User: The target is a JAB domain-containing protein from Thermofilaceae, possibly just one domain of it: MDVCPSLIVESLNVRKIVVPSLALESLWRECPGECAAALSGTRIEDVYHVLEAYKLRGTYTQGAFRVDFGDWVEAVHRAASSGLEYIGLLHIHKDSQSTPSPLDLRRMMECPGEVWVIMSKRGVRAWVYESELRELVVFVT

The starting binder is a nanobody: EVQLVESGGGLVQTGDSLRLSCAASGSIISNNWMAWFRQAPGKQRELVARVDSNGKTGYADFAKVRFTISRDTAKQTVYLQMSSLRPEDTAVYYCAVGDGTDGYWGQGTQVTVSS

Computed backbone of the complex, before any changes:
Amino acid sequence: MDVCPSLIVESLNVRKIVVPSLALESLWRECPGECAAALSGTRIEDVYHVLEAYKLRGTYTQGAFRVDFGDWVEAVHRAASSGLEYIGLLHIHKDSQSTPSPLDLRRMMECPGEVWVIMSKRGVRAWVYESELRELVVFVT
Amino acid sequence: EVQLVESGGGLVQTGDSLRLSCAASGSIISNNWMAWFRQAPGKQRELVARVDSNGKTGYADFAKVRFTISRDTAKQTVYLQMSSLRPEDTAVYYCAVGDGTDGYWGQGTQVTVSS
């Protein structure tokens, strides 16, 4: 069983996400091709406000980047200890699109409610799967 | 394939204690994490506590004083000792185990705390 440990957030009413440009730029610069960071912050009505991003270790296998489970658990712990909510992942696709790959979508379906902010050379887009895949409006600050 | 079985949940009164257990079957690499999460109806699943293979623990703020996580490495079992239970602790409690990029969840055990 592919196990995604993140039925953490019910995001049915979330439509927007605000992401600091420094978080995007910082991870992009450190990223060799594909990488991820855990995003945490607060929710106000239908908007997530990202306040922190923590780079996660992972492996690239079979054309997909998979995050380290222990790092993910630690990121969730850090968010909770800081009074923040876990929001989801910032995922870098340097050589691909700002849409979920088929393998990304499989991972998202195992983890309903997790927001994926996907950054590529084509821009920054955000996605969530709960009963269906939907796109969120991204605001970069 | 790793399978996780939680036990120890039930209906208790405010102020009671409960001990949850989760046994993992199957092969897990030695450098692993065990954790407890909980999910109340209509709420997000949230971390309660975690413990790594070296015995290092971490707790969510609501759990720091009242809950204790522990593990028995030989039995591949993680425990959650819960004391001074409150109605807001009512939830399904899930154990989770991870080794590298593989993660596993149990089916959950219901804890209900009446006032």
């Amino acid at each position: 069983m592919d196990v995604c440990p993140s039925l953490i957030v019910e995001s049915l009413n979330v439509r927007k996400i605000v992401v600091p440009s420094l978080a995007l730029e910082s991870l992009w610069r450190e990223c060799p091709g594909e990488c991820a960071a855990a995003l945490s912050g607060t929710r106000i009505e239908d908007v997530y406000h990202v306040l922190e991003a923590y780079k996660l270790r992972g492996t690239y296998t079979q054309g997909a980047f998979r995050v380290d489970f222990g790092d993910w658990v630690e990121a969730v712990h850090r968010a909770a200890s800081s009074g923040l909510e876990y929001i989801g992942l910032l995922h870098i696709h340097k050589d691909s699109q700002s849409t979920p790959s088929p393998l990304d979508l499989r991972r998202m379906m195992e983890c309903p409610g997790e927001v994926w902010v996907i950054m590529s050379k084509r821009g920054v887009r955000a996605w969530v799967y709960e009963s269906e895949l939907r796109e969120l409006v991204v605001f970069v600050t | 394939e790793v399978q996780l079985v939680e036990s120890g949940g039930g209906l208790v009164q405010t102020g009671d204690s409960l001990r949850l257990s989760c046994a993992a079957s199957g092969s897990i690499i030695s450098n692993n994490w065990m954790a407890w999460f909980r999910q109340a109806p209509g709420k997000q699943r949230e971390l309660v506590a975690r413990v790594d293979s070296n015995g290092k623990t971490g707790y969510a703020d609501f759990a720091k004083v009242r809950f204790t996580i522990s593990r028995d490495t030989a039995k591949q079992t993680v425990y959650l000792q819960m004391s001074s239970l409150r109605p807001e602790d009512t939830a399904v409690y899930y154990c989770a185990v991870g080794d590298g990029t593989d993660g596993y969840w149990g089916q959950g055990t219901q804890v209900t705390v009446s006032s």

Where is the site?

Model: It spans the target's helix from Phe69 to Ser81, the strand residues Arg66 and Val67, the N-terminal loop, and residues around Tyr86 and Gly113. All structures and outcomes here are computed predictions, not measurements. Numbering runs sequentially along each chain, with no antibody scheme.

User: The first round is D102S, in the binder's CDR3. The starting design has no reliable pose, so Asp102 has no assignable contacts. Does the substitution leave binding intact?

Model: No, it is predicted to impair binding. The variant cannot be placed reliably either, so contacts offer no explanation. The starting design remains the template, the best design so far.

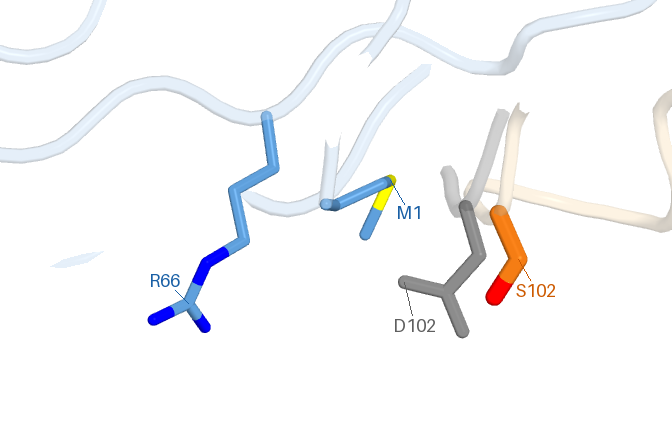
D102S is shown with the old side chain gray, the new one orange, and target Met1 and Arg66 blue. Only one of the repeated predictions is pictured each time, with dashes for its possible hydrogen bonds; some don't hold up in repeat predictions, and the text doesn't count them.

User: Does Y59D, replacing the equally unplaced Tyr59 of CDR2, reduce affinity for the target?

Model: No, predicted affinity increases, and Y59D enters the template. A credible pose emerges, with Asp59 grazing target His77 and Ser81. A small, charged side chain may suit this end of the helix better than an aromatic ring.

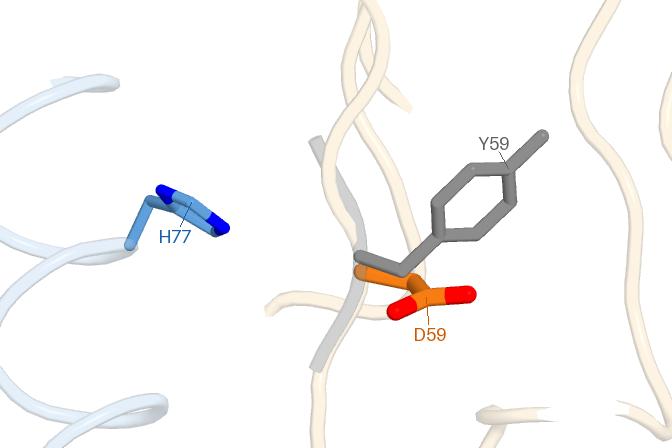
Y59D is shown beside target His77.

User: Tyr104 in CDR3 rests against target Met1. Which direction does affinity move with Y104D?

Model: Sharply downward, in the prediction, and the binder has no dependable pose. Aspartate is probably a poor substitute for a ring against methionine's nonpolar side chain.

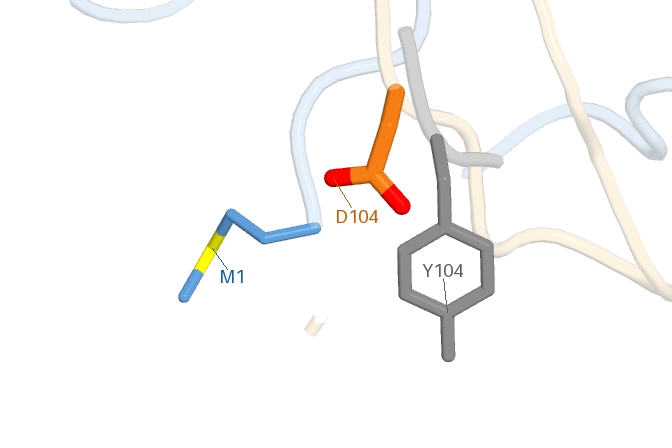
Y104D is shown beside target Met1.

User: Gly103 in CDR3 brushes target Met1, Asp2 and Phe69. Does binding survive G103N intact?

Model: No, modelled binding weakens. The binder adopts a different pose, where Asn103 hydrogen-bonds to target Thr42 and Glu85. This suggests the earlier arrangement has little room for a side chain here.

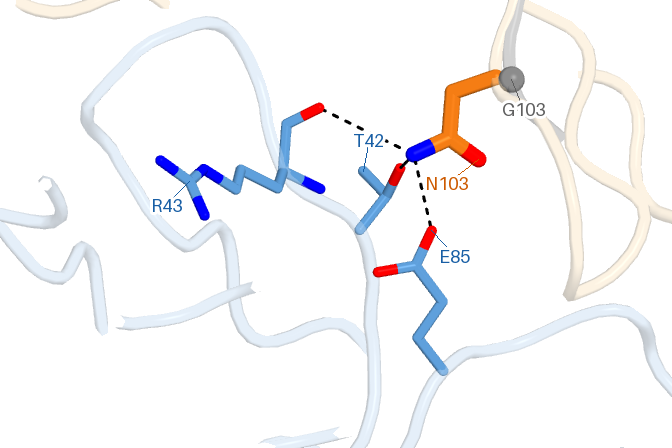
G103N is shown with target Thr42, Arg43 and Glu85, the old binder overlaid on the new pose.

User: Binder Asp59 lightly contacts target His77 and Ser81. Does D59F reduce affinity?

Model: Yes, computed affinity drops steeply, and the pose becomes uncertain. Both phenylalanine and tyrosine leave the binder unplaced, so the trouble is probably aromatic bulk or the missing charge.

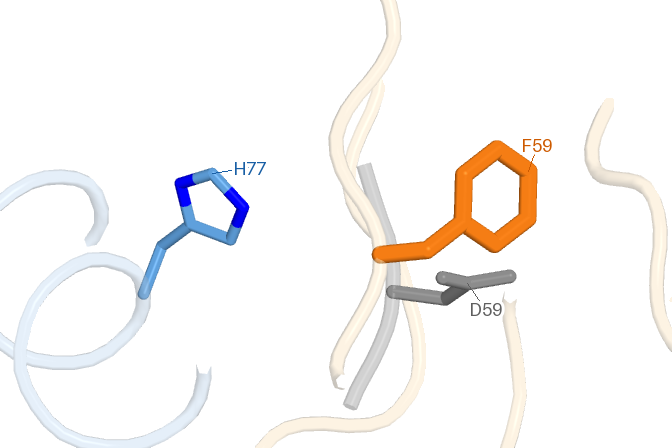
D59F appears next to target His77.

User: Gly100 in CDR3 shares a backbone-to-backbone hydrogen bond with target Phe69. Which way does affinity go with G100S?

Model: Downward, by the prediction. Ser100 only skims target Asp68 and Phe69, without that bond, and binder Thr101 stops packing against target Arg66 and Val67. Even a small side chain may keep the loop from lying close.

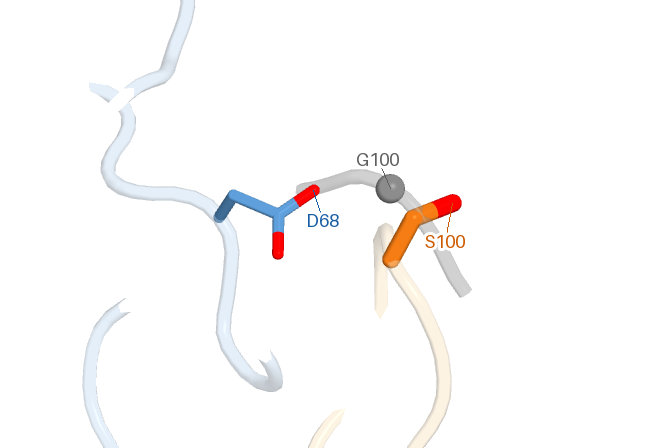
G100S appears next to target Asp68.

User: Arg50 in CDR2 lies against target Val73 and His77, hydrogen-bonds to that histidine and forms a salt bridge with target Glu74. Does R50M leave binding intact?

Model: No, it is predicted to impair binding severely, and no trustworthy pose remains. Methionine is long but cannot supply arginine's charge or donate its hydrogen bonds, which likely anchor the binder to the helix.

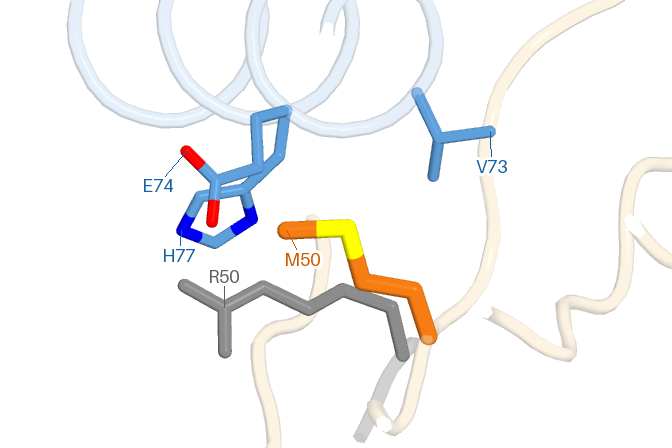
R50M is shown with target Val73, Glu74 and His77.

User: Does G100V, replacing the binder glycine bonded to the backbone of target Phe69, lower affinity?

Model: Yes, predicted affinity falls greatly, and the binder has no settled placement. Branched valine may crowd the target or resist a backbone shape that glycine adopts easily.

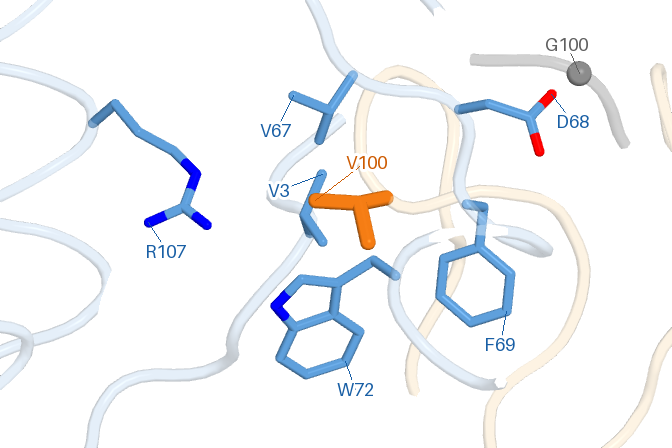
G100V is overlaid on the earlier pose, among target Val3, Val67, Asp68, Phe69, Trp72 and Arg107.

User: Val97 in CDR3 just reaches target Phe69. Where does affinity move with V97T?

Model: Upward, in the prediction, so V97T joins Y59D in the template. Thr97 still only grazes target Phe69. Binder Phe37 gains packing against target Val73, while binder Trp33, Arg50 and Trp105 lose theirs against target Glu74, Val73 and Val3, respectively. Threonine keeps valine's branched shape with a hydroxyl in place of a methyl, but these contacts do not clearly explain the gain.

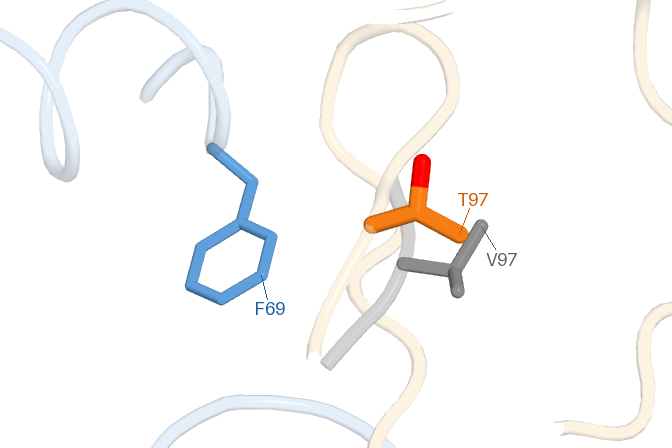
V97T is shown beside target Phe69.

User: In this template, binder Gly103 and target Asp2 are hydrogen-bonded through their backbones. Does G103L preserve binding?

Model: No, modelled binding suffers badly, with no convincing pose. As with asparagine, the side chain probably does not fit beside the target's N-terminal loop.

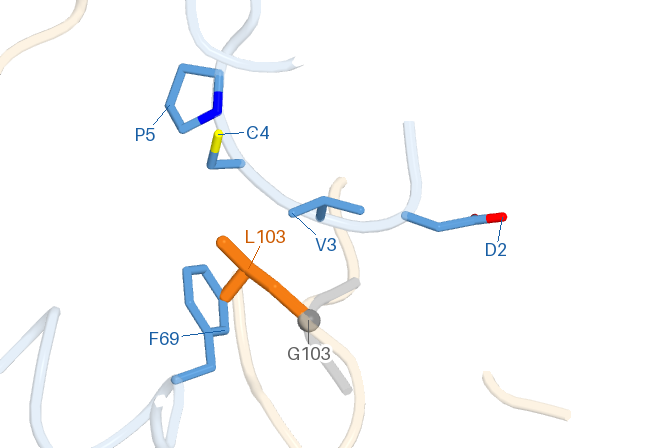
G103L is overlaid on the earlier pose, near target Asp2, Val3, Cys4, Pro5 and Phe69.

User: Binder Gly100 still has its backbone bond to target Phe69. Does G100H reduce affinity?

Model: Yes, a large decrease is predicted, and the binder cannot be positioned with confidence. Histidine is not branched next to the backbone as valine is, so limited space or a need for glycine's flexibility seems the broader explanation.

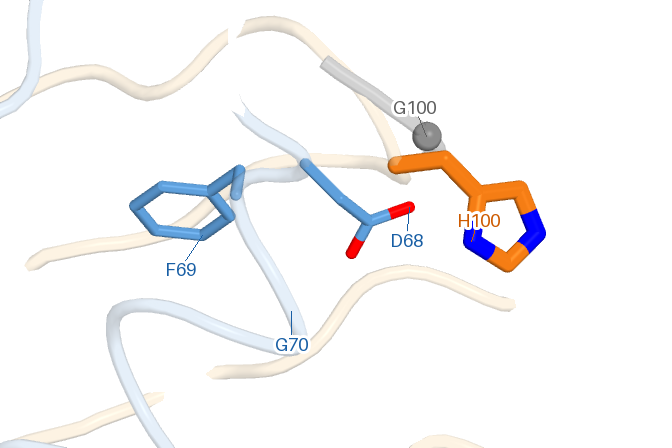
G100H appears with target Asp68, Phe69 and Gly70.

User: Binder Arg50 now pairs with target Glu74, and both touches and hydrogen-bonds to target His77. Which direction does affinity take with R50Y?

Model: Far downward, as computed. Tyr50 lies against target Val73 and His77, but the salt bridge and hydrogen bond disappear, as does binder Thr101's bond to target Arg66. Binder Gln44 gains a hydrogen bond to target Tyr48, and binder Trp105 meets target Trp72. Together with methionine, this suggests packing cannot replace arginine's polar interactions.

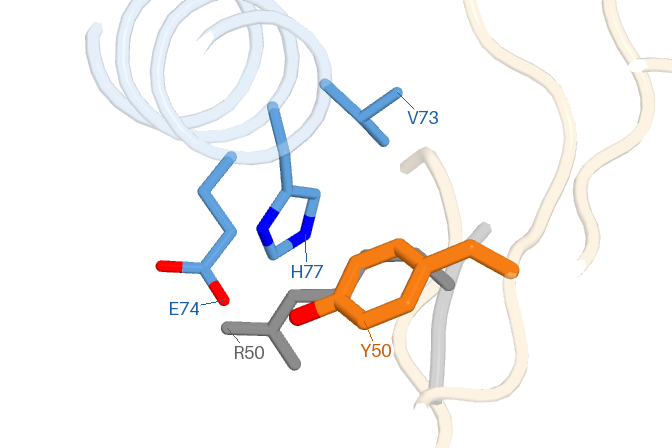
R50Y appears with target Val73, Glu74 and His77.

User: Binder Thr97 makes glancing contact with target Phe69. Does T97S leave binding intact?

Model: No, it is expected to weaken binding. Ser97 keeps that light contact, binder Arg50 regains target Val73, and binder Asp59 adds a backbone hydrogen bond with target His77. However, binder Phe37 loses its packing against Val73, and binder Arg50 and Thr101 lose their hydrogen bonds to target His77 and Arg66. Threonine may beat both serine and valine by combining branching with a hydroxyl.

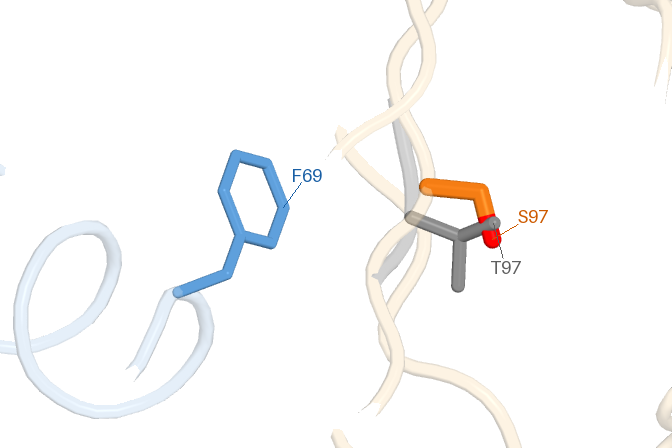
T97S is shown beside target Phe69.

User: Gly58 in CDR2 skims target His77. Does G58R cost affinity?

Model: Yes, a great deal, according to the prediction. Arg58 forms a salt bridge with target Glu74, but binder Arg50 loses its packing and hydrogen bond with target His77 and bonds to the backbone of target Gly70. The second arginine may displace the first from a more useful position.

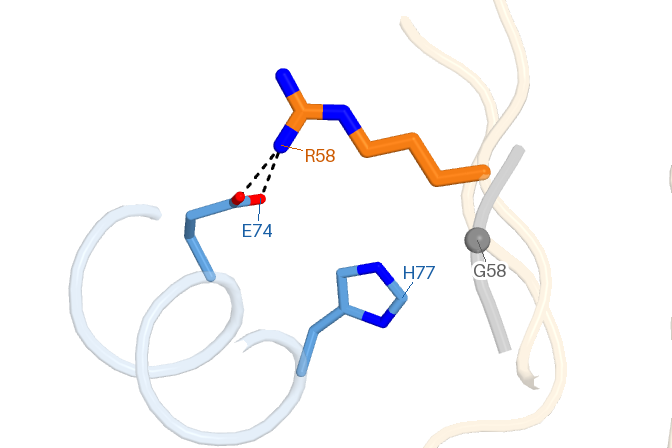
G58R is shown with target Glu74 and His77.

User: Trp33 in CDR1 covers target Phe69, Gly70 and Val73. Which way does affinity move with W33V?

Model: Upward, as modelled, and W33V enters the template. Val33 still sits against target Phe69 and Val73. Binder Leu47, Arg50 and Trp105 gain packing against target Ala80, Val73 and Cys4, respectively, although binder Phe37 loses its packing against Val73 and binder Thr101 its hydrogen bond to target Arg66. The smaller hydrophobic residue may let the binder settle better along the helix.

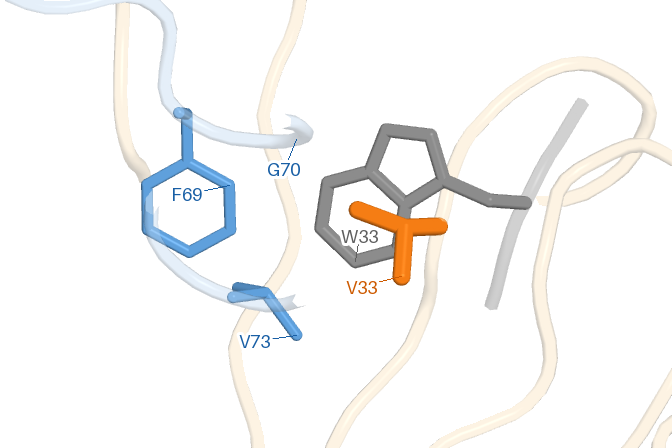
W33V appears with target Phe69, Gly70 and Val73.

User: Binder Gly100 retains its backbone bond to target Phe69. Is binding intact after G100N?

Model: No, predicted binding weakens. Asn100 lacks that bond and only brushes target Thr59 and Arg66. Binder Val33 shifts from target Phe69 to Gly70. Binder Gln44 and Val92 gain packing against target Gly113 and Leu7, while binder Arg45 and Thr101 lose theirs against target Pro5 and Arg66. Again, a side chain here appears to dislodge the loop.

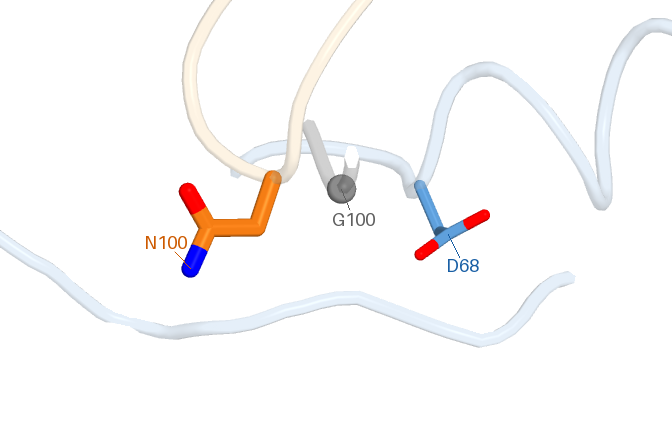
G100N is shown beside target Asp68.

User: Which design is best overall?

Model: The one carrying W33V, Y59D and V97T. It is predicted to bind far better than the start, with moderate confidence in its interface: EVQLVESGGGLVQTGDSLRLSCAASGSIISNNVMAWFRQAPGKQRELVARVDSNGKTGDADFAKVRFTISRDTAKQTVYLQMSSLRPEDTAVYYCATGDGTDGYWGQGTQVTVSS

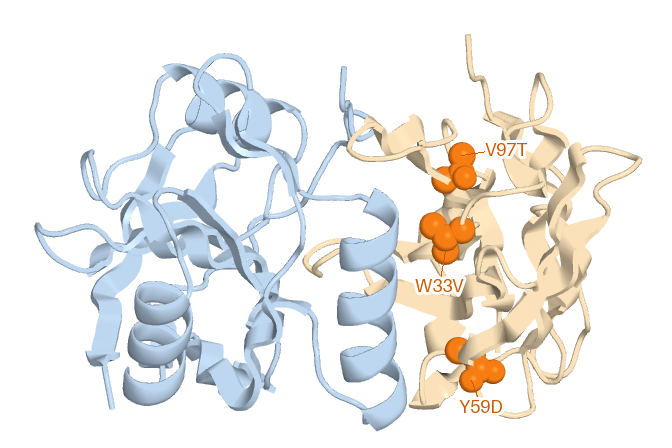
The whole final complex shows the target in pale blue, the binder in pale orange, and side chains that differ from the start as orange spheres.

User: What does this target want from a binder?

Model: Along the target helix, the predictions favor arginine at binder position 50, engaging target Glu74 and His77, and a compact hydrophobic residue at 33, against target Phe69 and Val73. They prefer aspartate to aromatics at binder position 59, and threonine to valine or serine at 97.

In CDR3, they favor glycines at 100 and 103, whose backbones bond to target Phe69 and Asp2, and keeping Tyr104 and Asp102. In the final model, Asp102 forms a salt bridge with target Arg66, though it also lies near the like-charged target Asp2.

Untested binder positions carry the interface too. Thr101 meets target Arg66 and Val67, Phe37 and Trp105 meet target Trp72, Leu47 lies along the helix, and Gln44 bonds to the target backbone at Ile87 and Gly113.

The predictions argue against giving either of those glycines a side chain, removing the charge at binder position 50, or placing a competing arginine at 58.